The target is a glutaredoxin-like protein.

Target sequence: MYTLSTCPWCKKSKSFFAEKNIPFEFIDYDKASEEEKQKIREVCSTYGEGIAFPFVIIGDDAVVGYNPQKYMKLLES

Starting minibinder sequence: DNNLSPAELRELIRYLDALMRVTRRARREGVSAVREVRRYMRENPTSLSLDEIHGILKGAEKSEMSEEPKARDMIEAFRELKEMAERELAQ

Modelled complex:
Amino acid sequence: MYTLSTCPWCKKSKSFFAEKNIPFEFIDYDKASEEEKQKIREVCSTYGEGIAFPFVIIGDDAVVGYNPQKYMKLLES
Amino acid sequence: DNNLSPAELRELIRYLDALMRVTRRARREGVSAVREVRRYMRENPTSLSLDEIHGILKGAEKSEMSEEPKARDMIEAFRELKEMAERELAQ
């Protein structure tokens, strides 16, 4: 999951996975080096997306924004 | 963000203040805050990199939240970015 440390809906997405006891990793884009930021943008583009927060990767799919319905659908797949 | 000059930081702070004003107005009027902020940014171009702000807006647009809580949270996100810029300027 790519996040901003100051983003409230990023915090909501983190809480969603924590409350369901689903392990997740995150990288705060605003704290990343410029080299890391470029790599993050490249990863997002492989899903056909620009950078957006939160950028949630579940398996081979990406979900932009706080969207628990989409998270659950992909997790049940 | 990490490489901004003091002049660029002051401009970013002023720009974020404007975005907060636009967001508060959208909240009062019951219209889409994301749309109104994007309109402002389109009408008020800057040489600053606004990647983080654009990312915030896209994330807010794609999030399943009512407009009122979304606008409130956007104001908070812009305020926190402003406070980060103010701390950097003070160094």
């Amino acid at each position: 999951m790519y996040t901003l440390s100051t983003c409230p809906w990023c915090k909501k997405s983190k809480s969603f996975f924590a409350e369901k006891n689903i392990p997740f990793e995150f990288i705060d884009y605003d704290k990343a080096s410029e080299e890391e930021k470029q790599k993050i943008r490249e990863v997002c583009s492989t899903y056909g997306e620009g950078i957006a927060f939160p950028f949630v990767i579940i398996g081979d799919d990406a979900v932009v924004g706080y969207n628990p319905q989409k998270y659950m659908k992909l997790l049940e797949s | 963000d990490n490489n901004l000059s003091p002049a660029e930081l002051r401009e970013l702070i002023r720009y974020l203040d404007a975005l907060m004003r636009v967001t508060r107005r959208a909240r009062r009027e019951g219209v889409s805050a994301v749309r109104e902020v994007r309109r402002y940014m389109r009408e008020n171009p800057t040489s600053l990199s606004l990647d983080e702000i654009h990312g915030i807006l896209k994330g807010a647009e794609k999030s399943e939240m009512s407009e009122e809580p979304k606008a409130r949270d956007m104001i908070e996100a812009f305020r926190e970015l402003k406070e980060m810029a103010e701390r950097e300027l003070a160094q």

Every structure and binding outcome here comes from computation, not from experiment.

Is the mutant with K62->N and E80->A predicted to be a stronger binder? No, it is expected to bind about as well as the starting design, which remains the current lead. On the binder's helix 3, N62 rests against target V64 as the lysine does, and on helix 4, A80 still reaches target T6. Neither contact seems to need a charged side chain.

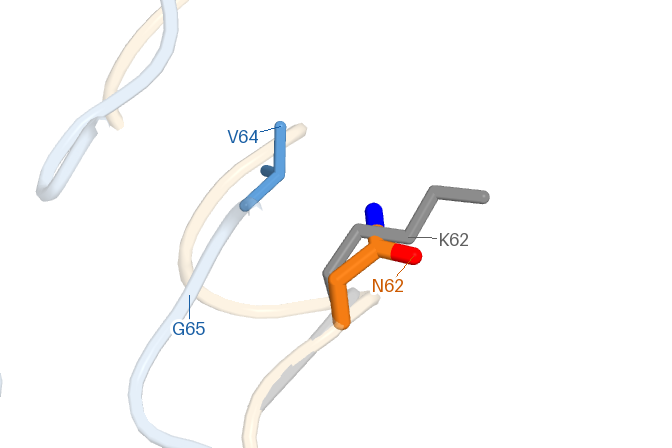
K62->N is shown near target V64 and G65, with the old side chain in gray, the new one in orange and target residues in blue. Throughout, dashed lines are the polar contacts of just the one model drawn; a bond that most other predictions lack is treated as absent in the text.

With G55->I, does the modelled binder become less sticky toward the target? No, it is predicted to be about equally sticky, and the glycine stays. G55, in helix 3, makes a backbone-to-backbone hydrogen bond with target F53. Isoleucine trades this for nonpolar contact with target L4 and F53, while binder E52 and I56 lose touch with L4. The gains and losses may cancel.

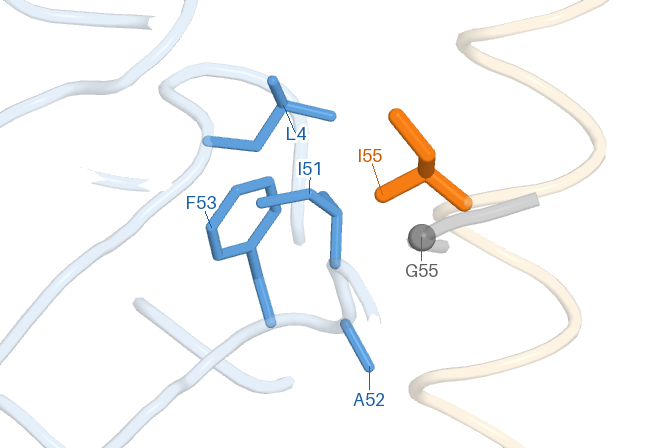
G55->I is shown with target L4, I51, A52 and F53.

What does I56->M do to binding? It greatly enhances predicted binding, and this mutant becomes the current lead. Isoleucine at this helix 3 position lies against target L4 and W9. Methionine meets target C7 and W9 and adds a backbone hydrogen bond to W9, while binder A77 settles against target P8. The flexible, unbranched side chain probably fits this nonpolar patch better than isoleucine, which branches close to the backbone.

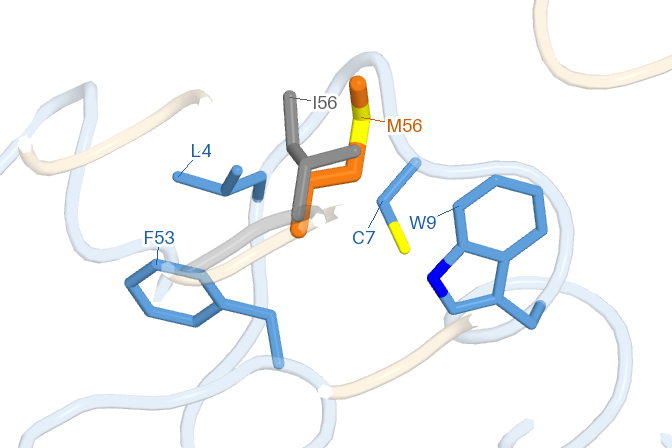
I56->M is shown with target L4, C7, W9 and F53.

After D51->E and L81->M, does the binder hold the target more or less avidly? More avidly, the prediction says, and both substitutions carry forward. D51, in helix 3, has no consistent partner. Glutamate, one carbon longer, forms a salt bridge with target R41, hydrogen-bonds to target Y29 and lies against target Y29 and I51. In helix 4, M81 keeps leucine's contact with target T6. The extra reach at binder position 51 is a plausible explanation, but neither substitution is tested alone.

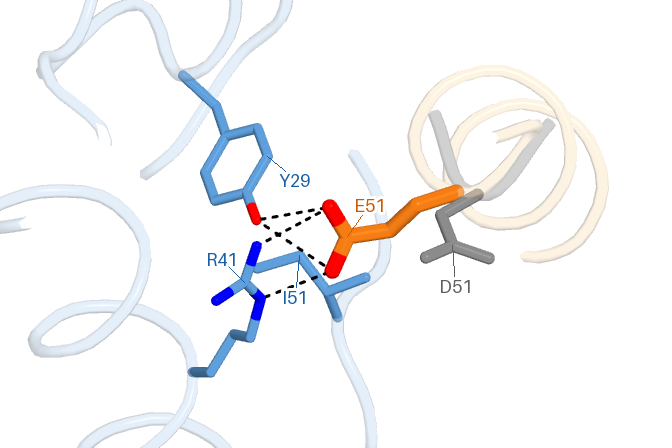
D51->E is shown with target Y29, R41 and I51.

So if we introduce D1->T and N2->D, does predicted binding go down? Yes, it drops, and the pair is left behind. Both original residues, in the binder's opening loop, graze target D30 and K37. Afterward, T1 only brushes D30, D2 has no lasting contact, and binder M56 loses target L4. Such faint contacts at the chain's end do not clearly explain the drop, and the two substitutions cannot be judged separately.

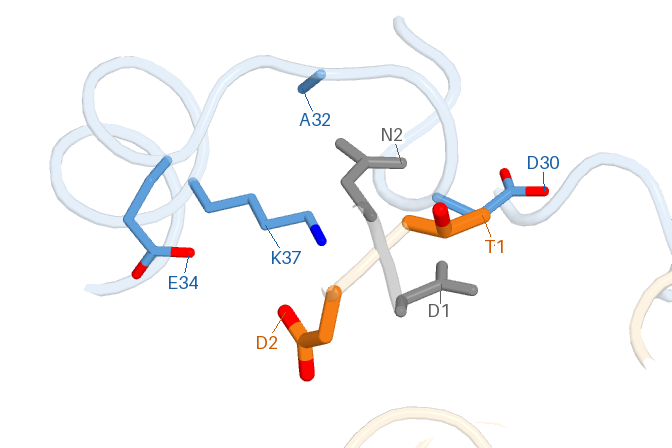
D1->T and N2->D are shown with target D30, A32, E34 and K37.

Good or bad for binding: E64->L? Very bad, by prediction, so the current lead is unchanged. E64, in the loop after helix 3, shares a backbone hydrogen bond with target Y66 and leans on target N67. The leucine mutant cannot be placed reliably on the target, so its contacts are unknown. A purely hydrophobic side chain may be ill suited to this polar spot.

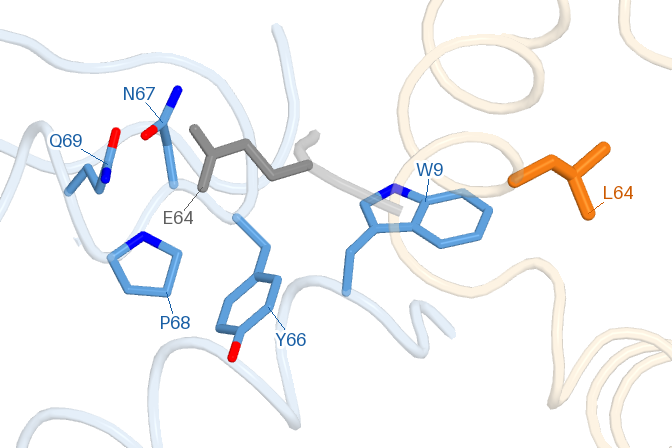
E64->L is overlaid on the earlier design's pose, with target W9, Y66, N67, P68 and Q69.

Is the M84->R mutant a stronger binder? No, it is predicted to bind about as well as the current lead, and is not kept. From helix 4, methionine only skims target S5, T6 and D30, whereas arginine hydrogen-bonds to S5 and forms a salt bridge with D30. Polar groups must shed water to pair up, and that cost may cancel the benefit here.

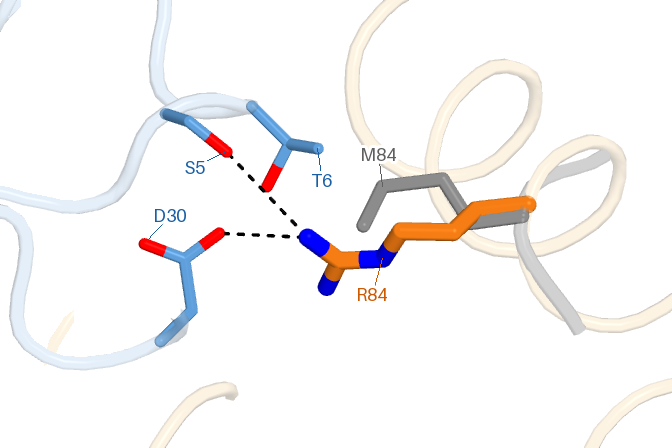
M84->R is shown with target S5, T6 and D30.

With G59->A, does the binder become less sticky toward the target? Yes, it is computed to be far less sticky, and the glycine stays. G59, in helix 3, lightly touches target W9, F53, V64, G65 and Y66. Alanine presses on F53, and binder M56 loses its backbone hydrogen bond to target W9. New salt bridges elsewhere do not make up the difference. The helix probably passes so close to the target that even a methyl group disturbs its seating.

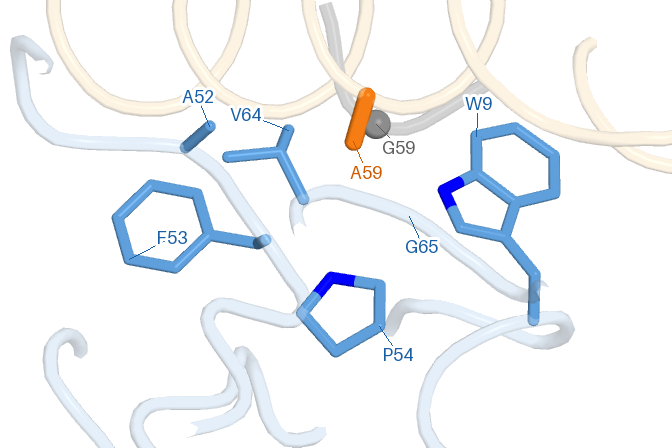
G59->A is shown with target W9, A52, F53, P54, V64 and G65.

What does M74->F do to binding? It impairs predicted binding and is not carried forward. Both side chains reach from helix 4 to target W9, and binder K62 even gains a backbone hydrogen bond to target N67, so the contacts alone do not explain the loss. A rigid ring may adapt to the tryptophan less well than methionine does.

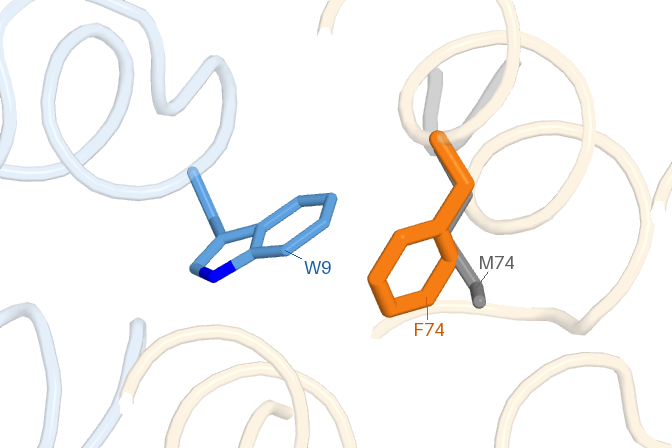
M74->F is shown with target W9.

After E64->R, does the binder hold the target more or less avidly? Apparently neither; modelled binding looks unchanged, and the current lead keeps its glutamate. Arginine preserves the loop's backbone hydrogen bond with target Y66 and its contact with target N67. Since charge reversal is tolerated and leucine is not, this position seems to favor a long polar side chain of either charge.

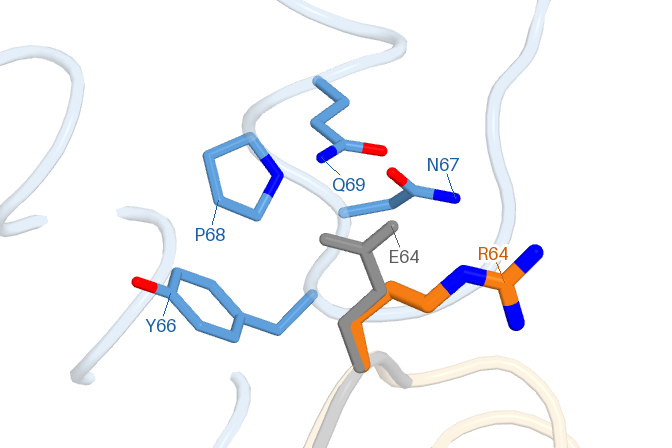
E64->R is shown with target Y66, N67, P68 and Q69.

So if we introduce E80->L, does binding go down? No, it is predicted to go up, and this mutant becomes the current lead. By this stage E80, in helix 4, touches target T6 and forms a salt bridge with target K11. Leucine gives up the bridge but stays on T6. Binder E76 gains contact with target P8, although binder M56 and M65 lose some contacts around target C7 and W9. Leucine may cover the threonine's methyl group better than glutamate or the small alanine tried earlier alongside K62->N.

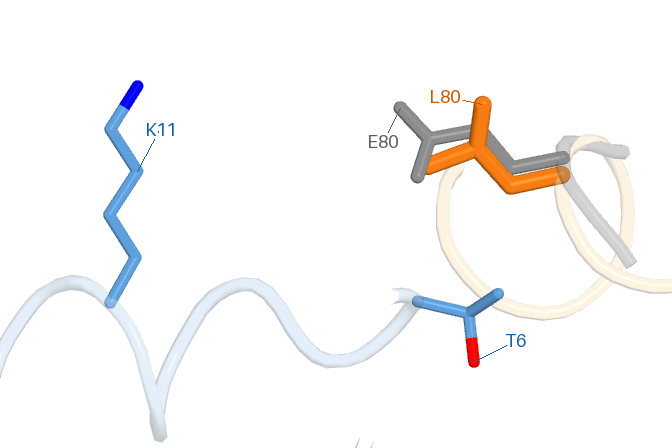
E80->L is shown with target T6 and K11.

Good or bad for binding: E52->H together with K58->F? The prediction is very bad, and neither is kept. In helix 3 of the current lead, E52 lies against target L4, Y29 and D30 and forms a salt bridge with target K37, while K58 rests on target A52. No trustworthy bound arrangement emerges for the mutant. Losing the charge pair or adding bulky rings could be responsible, but the effect cannot be assigned to either substitution.

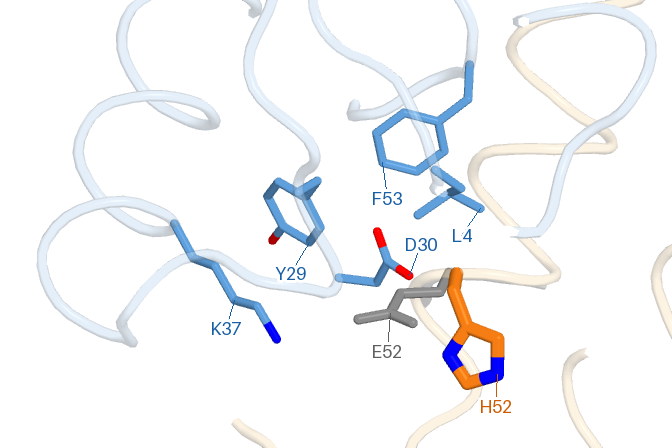
E52->H is overlaid on the earlier design's pose, with target L4, Y29, D30, K37 and F53.

Is the P69->E mutant a stronger binder? Yes, it is predicted to be stronger, and it takes over as the current lead. Proline, early in helix 4, makes no persistent contact, and glutamate only just reaches target K12. Elsewhere, binder M65 and A77 gain contact with target W9, and binder K62 adds a backbone hydrogen bond to target N67. A negative charge near the lysine may help, as may a subtle repositioning of the helix and the loop before it.

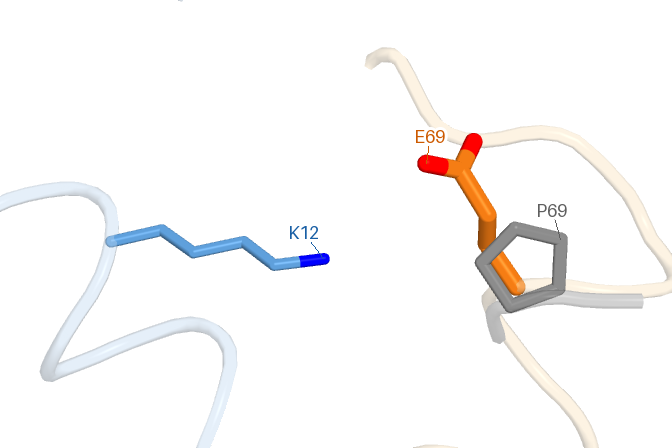
P69->E is shown with target K12.

With D73->L, does the binder become less sticky toward the target? No, it is expected to be about equally sticky, so the aspartate stays. D73, in helix 4, sits against target P8 and W9 and forms a salt bridge with target K12. Leucine loses the bridge but still meets both rings, where its nonpolar surface may compensate.

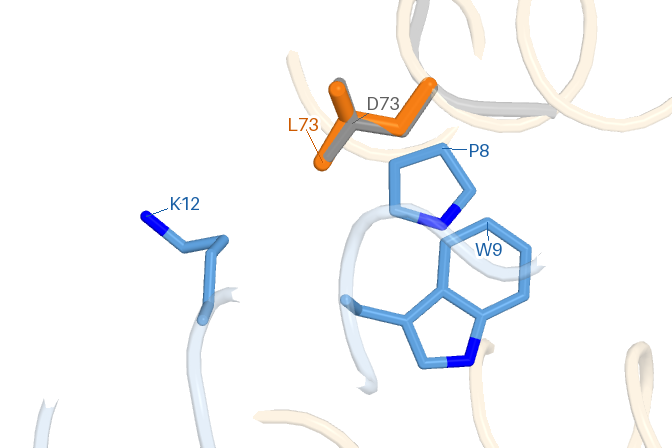
D73->L is shown with target P8, W9 and K12.

What does I75->M do to binding? It leaves predicted binding essentially unchanged, and the current lead stands. Neither side chain at this helix 4 position engages the target consistently, which probably explains the indifference. Binder A77 loses its contact with target P8 at no evident net cost.

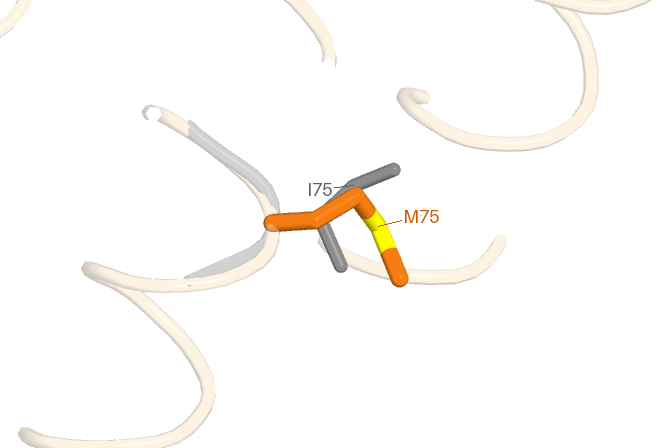
I75->M is shown with no target residue near enough to be drawn.

After A77->G, does the binder hold the target more or less avidly? Apparently neither; computed binding is much the same, and the alanine is retained. A77, in helix 4, nestles against target P8 and W9, whereas glycine merely brushes target T6 and P8. The methyl group therefore seems to contribute little, despite lying in the interface.

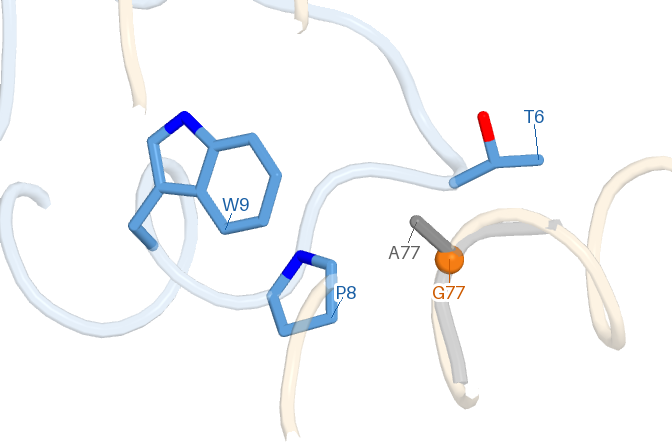
A77->G is shown with target T6, P8 and W9.

The best design overall is the one reached with P69->E, which also carries D51->E, I56->M, E80->L and L81->M. It is predicted to bind far better than the starting design, and its interface is modelled with confidence.

Final sequence: DNNLSPAELRELIRYLDALMRVTRRARREGVSAVREVRRYMRENPTSLSLEEIHGMLKGAEKSEMSEEEKARDMIEAFRLMKEMAERELAQ

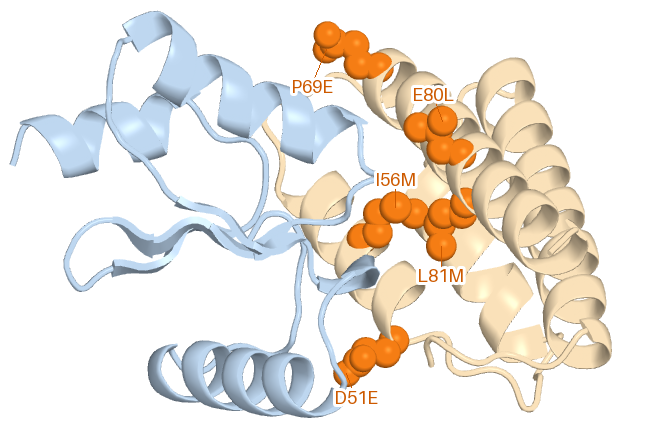
The whole final complex is shown with the target in pale blue, the binder in pale orange and the side chains that differ from the start as orange spheres.

Against this target, the predictions favor a binder that surrounds target W9 and its neighbors with adaptable nonpolar side chains. Binder M56, A60, M65 and M74 all meet that tryptophan, with methionine preferred over isoleucine at 56 and over phenylalanine at 74. Binder L80, M81 and M84 cover target T6, and leucine at 80 does better than a salt-bridging glutamate.

Around this core, the predictions favor glutamates at binder 51 and 52, reaching target R41 and K37, though both positions are tested only in paired substitutions. They also favor glutamate over proline at binder 69, near target K12. Backbone hydrogen bonds join binder G55 to target F53 and binder E64 to target Y66. Position 55 tolerates isoleucine, while 64 appears to need a long polar side chain. The substitutions tried at binder 62, 73, 75, 77 and 84 make little predicted difference.

The changes to avoid, by these predictions, are enlarging binder G59 even to alanine, placing leucine at 64, combining E52->H with K58->F and, less severely, combining D1->T with N2->D.